# Designing a nanobody against a GCN5 family acetyltransferase

Target, a GCN5 family acetyltransferase from *Novimethylophilus kurashikiensis*: MQAEDHASLMELWRASEGVILRESDTPDAMARFLARNLDTSWVALHDNAMVGSIMAGQDGWRGYLYHVAVHPDWRRQGIGTQLVEKAVAAIQSRGIPRIHCLVKHDNADAQAFWLKHGFTRRDDVVDFAL

Starting nanobody, numbered sequentially along the chain: QVQLVETGGGLVQTGGSLRLSCKASGRIDDRYAMGWFRQAPGKERDFVAKIRWGDGYTTYADSVKGRFTISRDNASNMVYLLMNNLKPEDTAVYYCAASKLIIGRVGMGGSPTYWGQGTQVTVSS

Computed backbone of the complex, before any changes:
Amino acid sequence: MQAEDHASLMELWRASEGVILRESDTPDAMARFLARNLDTSWVALHDNAMVGSIMAGQDGWRGYLYHVAVHPDWRRQGIGTQLVEKAVAAIQSRGIPRIHCLVKHDNADAQAFWLKHGFTRRDDVVDFAL
Amino acid sequence: QVQLVETGGGLVQTGGSLRLSCKASGRIDDRYAMGWFRQAPGKERDFVAKIRWGDGYTTYADSVKGRFTISRDNASNMVYLLMNNLKPEDTAVYYCAASKLIIGRVGMGGSPTYWGQGTQVTVSS
């Protein structure tokens, strides 16, 4: 993984309305995540620019999808769907059947996207963070 | 691999028009964008216009908006640049370019940008 990849991903994510960036999204944390999850994380590239991403990982028990983004200039061409399909297949090939993502409660477009891809909304648990 | 050949350059008076053509080798699929760049003597290569192959979405540099029109013909693998109301500042070598969107694992290199040889456009006073 290249240093330019970190900068390119951050640029894409800052341009993407649905991506939640937190203090913990430091370059070092991103590098650690990708070092563990290189085989399950995917990007779309055009003219040496990152125009789509999915950061995907697994802990042997569950799979998780983060930072799903497609640059506005490339939307509605199935890129997001292809990124999700590749990440899901990669996680499932490791024998991990359950895959999760978090979506802001007020982001109807993202919720519709995940429902369309066979994910279900869970209303029986609450997320607690330290 | 994509090979690009430009035609249509030449000498034209201020206020005149030219149409540049670019033929691409083979069929260009929906994941390509093609476009035009130009390079005046002593300057860096500048973006002029591009078009997405799949849906025809166009983007223009501010300096050419309203005067230049990019178009494509999917069946013949052609991209055109119609240049109207030409000015001396439009004098440059014009290059056709193509680049493909690819999907891969993080850390995979991008696809190359393919360039034509260029065609000279000279706008006289």

The structures and outcomes described here are computed predictions that no experiment has verified.

## Step 1: G104V

G104V, in the binder's CDR3, ranks better than the starting design and becomes the parent sequence. Valine keeps glycine's backbone hydrogen bond with target Val43 and adds packing against target Leu45. Both target residues lie in a strand, so valine's preference for an extended backbone may also help.

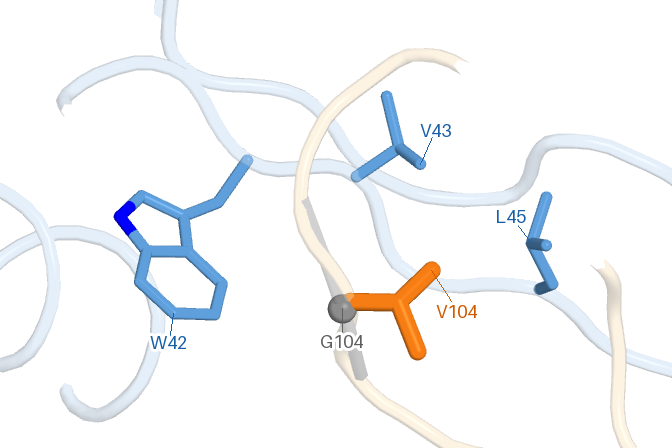
G104V beside target Trp42, Val43 and Leu45, with the old residue gray, the new one orange and the target blue. Only one of the repeated predictions is pictured each time, with dashes for its possible hydrogen bonds; the text counts only contacts that most of the models share.

## Step 2: V104G + V106R

V104G + V106R ranks far worse, and the parent sequence stays. The model can no longer place the binder reliably. The pair removes the side chain that meets target Leu45 and introduces a charge where binder Val106 lay against target Leu34, Ser41 and Trp42. Both could be costly on this largely nonpolar surface.

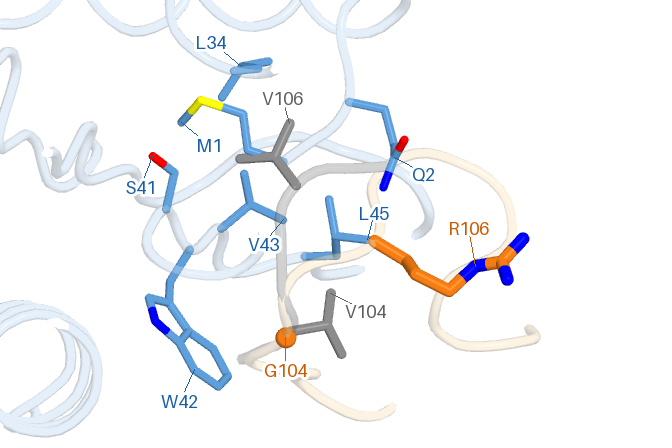
V104G + V106R, with target Leu34, Trp42, Val43 and Leu45.

## Step 3: L101I

L101I comes out behind in the prediction and is dropped. Binder Leu101, in CDR3, nestles among target Ala44, His46, Val51, Trp74 and Ile79. Isoleucine loses Ala44 and Val51. It is similarly hydrophobic but branches nearer the backbone, which suggests that this pocket selects for shape.

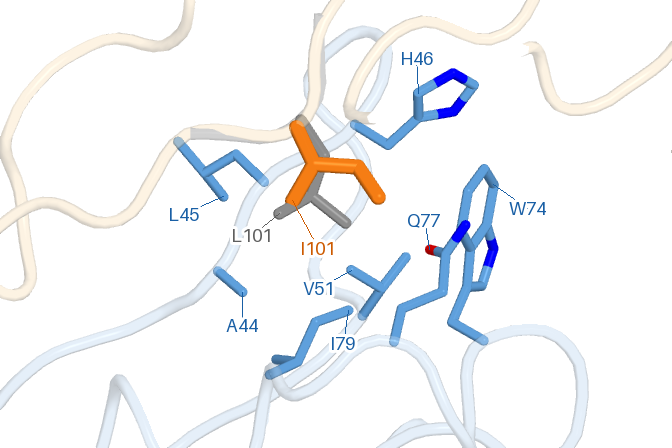
L101I among target Ala44, His46, Val51, Trp74 and Ile79.

## Step 4: S99Y + L101S

S99Y + L101S is predicted to weaken binding greatly and is discarded. No dependable binding arrangement emerges. Tyrosine replaces a small CDR3 residue that hydrogen-bonds to target His46 and Asp47, while a polar serine probably leaves the Leu101 pocket underfilled.

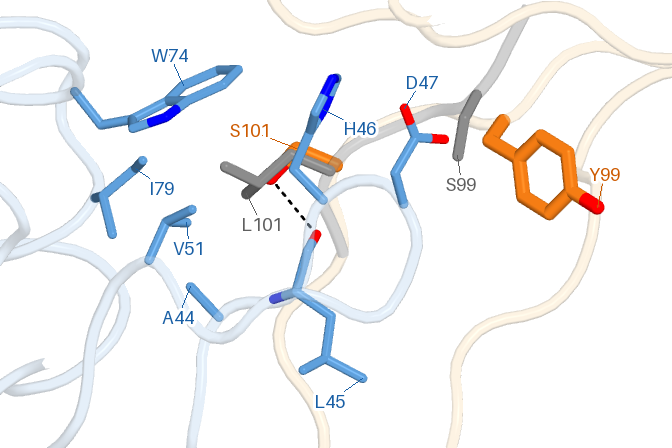
S99Y + L101S, with target His46, Asp47, Val51 and Trp74.

## Step 5: R31E + L101V

With R31E + L101V the design ranks worse, so the parent sequence stands. In CDR1, glutamate loses arginine's hydrogen bonds to target Gln82 and the Gln77 backbone. The shorter valine misses target Ala44 and Val51. Either loss could account for the decline.

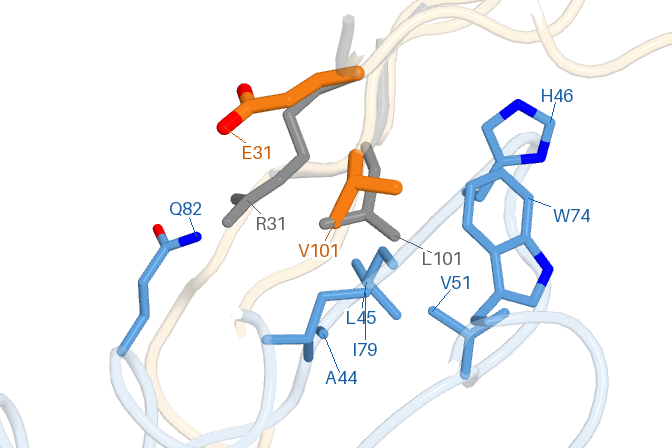
R31E + L101V, with target Ala44, Val51, Trp74 and Gln82.

## Step 6: K50I + D55E

The CDR2 pair K50I + D55E falls behind in the prediction and is not kept. Binder Lys50 had no stable contact, and isoleucine only grazes target His46. Glutamate loses binder Asp55's hydrogen bond to target Gln77, perhaps because the longer side chain misplaces its carboxylate.

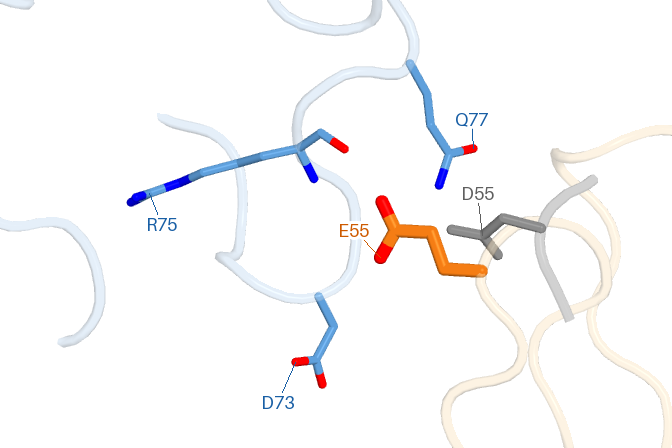
D55E near target Asp73, Arg75 and Gln77.

## Step 7: K100A + V106R

K100A + V106R ranks far worse and is rejected. The binder's placement becomes uncertain. Its Lys100 only brushed target Leu45 and His46, so suspicion falls on Arg106, as in step 2, although neither step tests that change alone.

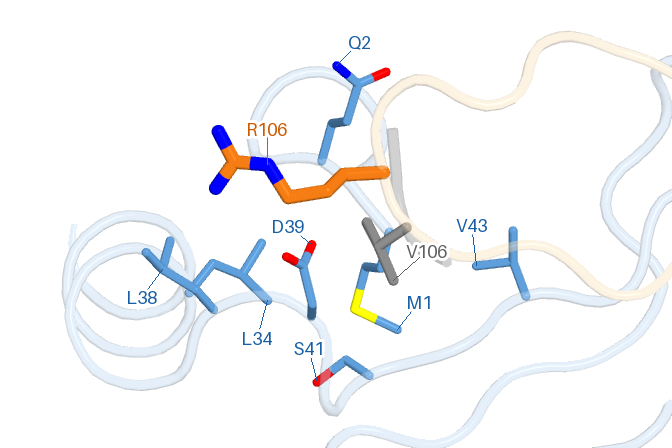
V106R near target Leu34, Leu38, Ser41 and Val43.

## Step 8: V106L + G109K

V106L + G109K is predicted to strengthen binding and becomes the parent sequence. Leucine keeps the backbone hydrogen bond with target Ser41 and the packing on Leu34, while trading Trp42 for target Leu9, Val43 and Met55. Binder residue 109 hardly meets the target before or after. Fuller hydrophobic packing is the likelier explanation, though the changes arrive together.

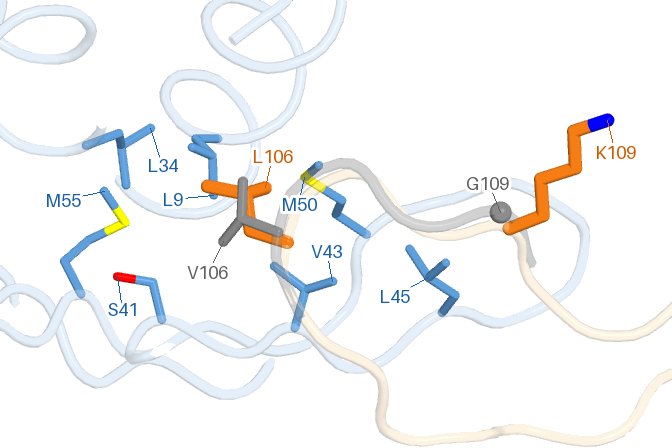
V106L + G109K, with target Leu9, Leu34, Val43, Leu45 and Met55.

## Step 9: L101V + K109L

L101V + K109L comes out far behind in the prediction, leaving the parent sequence in place. Valine loses target Ala44, and Leu109 remains peripheral. Binder Arg52 and Tyr57 also lose packing on target Gln77 and Asp73, respectively. A poorer pocket fit is plausible, but the contacts do not fully explain so large a drop.

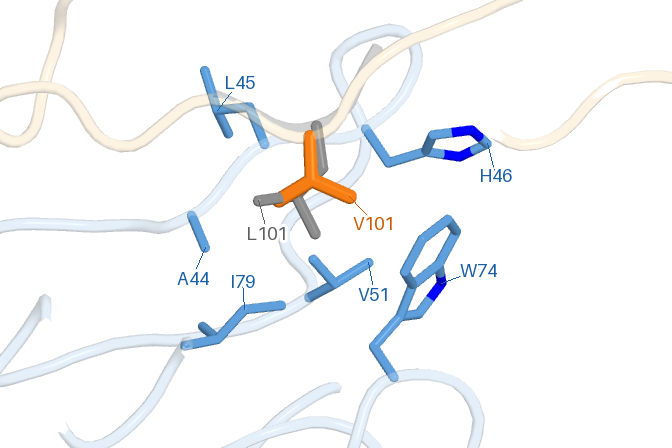
L101V among target Ala44, His46, Val51, Trp74 and Ile79.

## Step 10: Y57N + R105Y

Y57N + R105Y ranks worse and is set aside. In CDR2, asparagine gives up tyrosine's packing on target Asp73. In CDR3, Tyr105 still lies against target Asp39 and Trp42 but lacks arginine's hydrogen bond to the Asp39 backbone. Both losses may contribute.

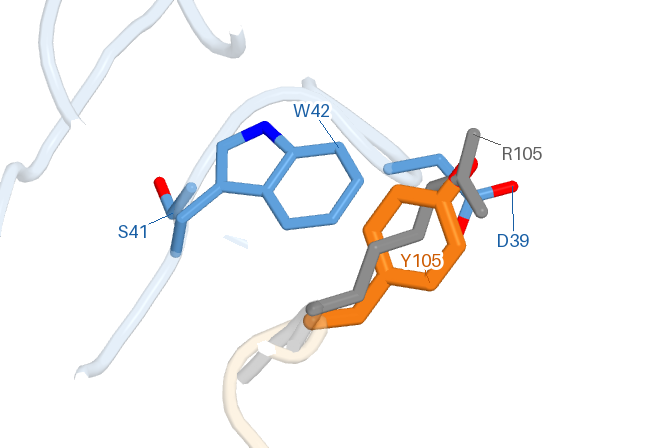
R105Y beside target Asp39, Ser41 and Trp42.

## Step 11: R31I + L106V

The prediction puts R31I + L106V behind the parent sequence, which is retained. Isoleucine cannot make arginine's side-chain hydrogen bonds to target Gln77 and Gln82, and valine falls short of target Leu9 and Met55. This fits a preference for Arg31 and Leu106 without separating their effects.

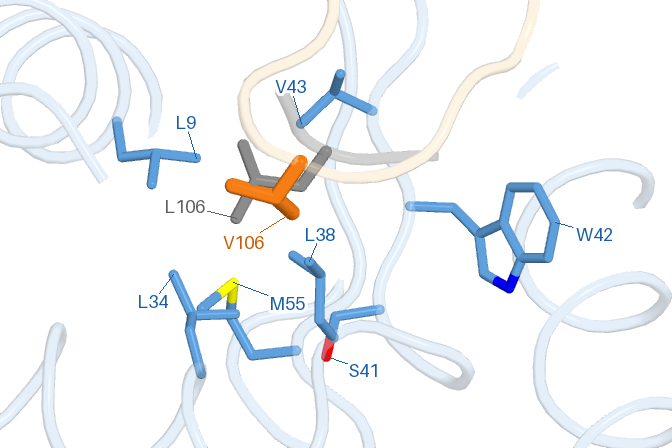
L106V with target Leu9, Leu34, Trp42, Val43 and Met55.

## Step 12: S99Y

S99Y alone ranks worse and is not adopted. Tyrosine still rests on target His46 and Asp47 but loses serine's hydrogen bonds to them. Binder Ala33, Arg52 and Tyr57 also lose packing along the target loop from Asp73 to Gln77, suggesting that the bulky ring shifts the interface.

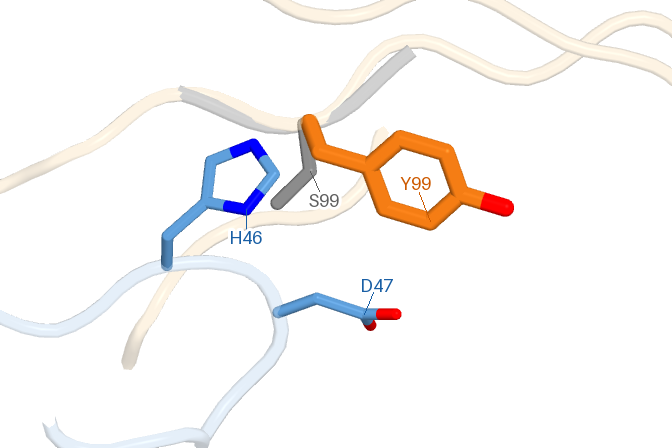
S99Y beside target His46 and Asp47.

## Step 13: K50R

K50R comes out ahead in the prediction and becomes the parent sequence. Lysine only skimmed target Trp74, whereas arginine packs against it and forms a salt bridge with target Asp73. Its longer reach and flat, charged end appear to suit these aromatic and acidic neighbors.

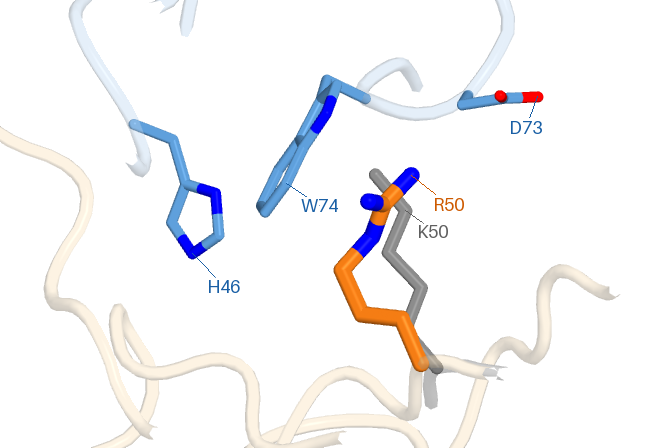
K50R with target His46, Asp73 and Trp74.

## Step 14: S99E

S99E is predicted to weaken binding sharply and is discarded. Glutamate loses serine's hydrogen bond to the backbone of target Asp47 and brings a negative charge near that acidic residue. Repulsion and added bulk probably outweigh a new salt bridge between binder Arg50 and the same aspartate.

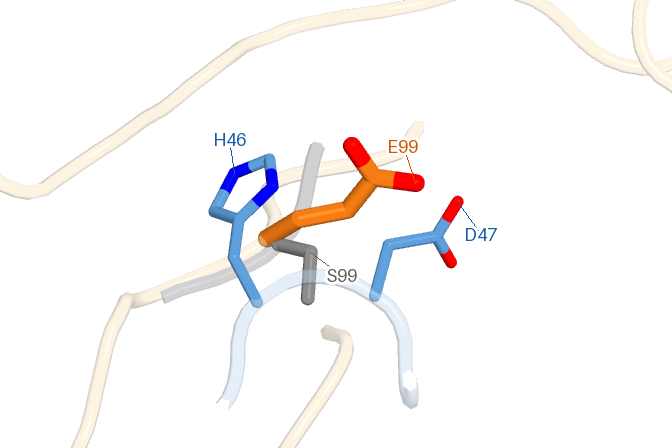
S99E beside target His46 and Asp47.

## Step 15: Y57L + R105Y

Y57L + R105Y ranks far worse, and the parent sequence is kept. Leucine loses tyrosine's hydrogen bond and close packing with target Asp73. Neutral Tyr105 cannot form the salt bridge that arginine makes with target Asp39 in this parent. As in step 10, the cost cannot be assigned to either position alone.

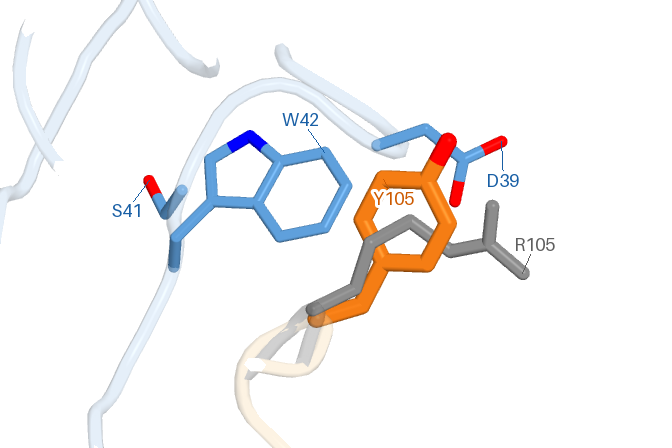
R105Y next to target Asp39, Ser41 and Trp42.

## Step 16: R50W + K100R

R50W + K100R ranks better and becomes the parent sequence. Tryptophan gives up arginine's contacts with target Asp73 and Trp74 and lies against target His46 and Asp47 instead, while binder Thr59 now meets Asp73. Arg100, like lysine, makes only glancing contact. The broad ring may more than repay the lost salt bridge, but its effect is not isolated.

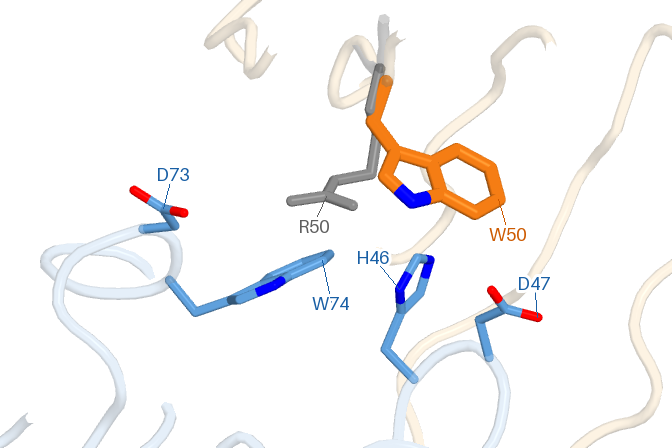
R50W with target His46, Asp47, Asp73 and Trp74.

## Step 17: A33F + L106S

A33F + L106S lands far behind in the prediction and is dropped. The model settles on no reliable complex. Phenylalanine may crowd target Trp74, against which the small CDR1 alanine sat, and serine probably cannot fill the hydrophobic site of binder Leu106.

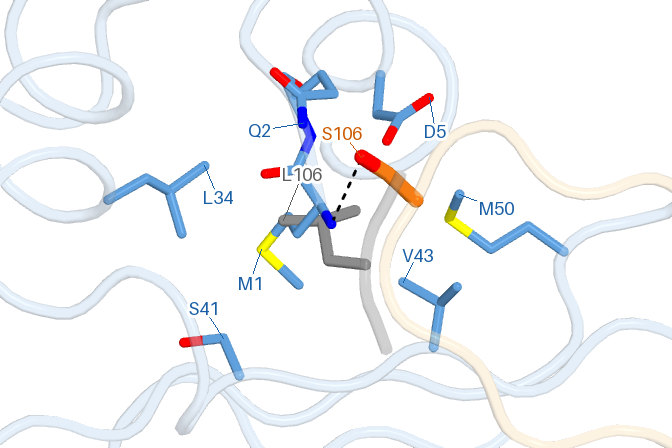
L106S near target Leu34, Ser41 and Val43.

## The final design

The best design is the product of step 16. It carries K50W + K100R + G104V + V106L + G109K, ranks far better than the start and has a confidently modelled interface.

Final sequence: QVQLVETGGGLVQTGGSLRLSCKASGRIDDRYAMGWFRQAPGKERDFVAWIRWGDGYTTYADSVKGRFTISRDNASNMVYLLMNNLKPEDTAVYYCAASRLIIVRLGMKGSPTYWGQGTQVTVSS

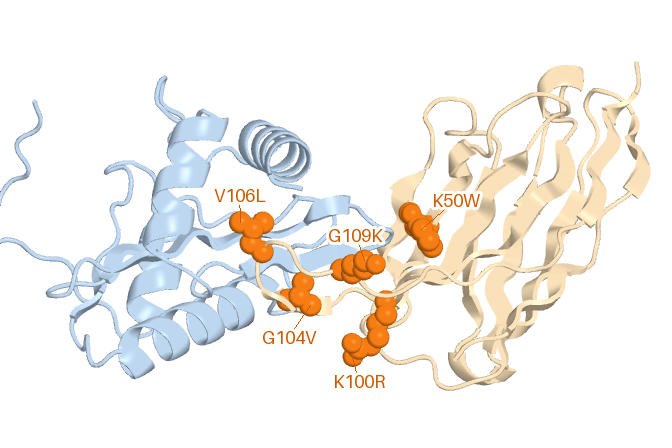
The final complex, with the target pale blue, the binder pale orange and side chains that differ from the start as orange spheres.

## What this target wants from a binder

The predictions favor a CDR3 that runs along the target's strand, with binder Ile102, Val104 and Leu106 pairing through their backbones with target Leu45, Val43 and Ser41. Nonpolar side chains complete the fit: Leu101 in the pocket by target Ala44 and Trp74, Val104 on target Leu45, and Leu106 reaching target Leu9 and Met55.

Around this core, the model prefers a small, hydrogen-bonding Ser99 beside target Asp47. Binder position 50 does well with a large, flat side chain, either arginine or, alongside Arg100, tryptophan. Paired changes give weaker support for keeping Arg31 by target Gln82, Ala33 by Trp74, Tyr57 by Asp73 and Arg105 by Asp39.

The predictions argue against bulk or negative charge at binder position 99 and isoleucine at 101. Judging from paired changes only, they also disfavor smaller residues at 101 and charged or small polar residues at 106.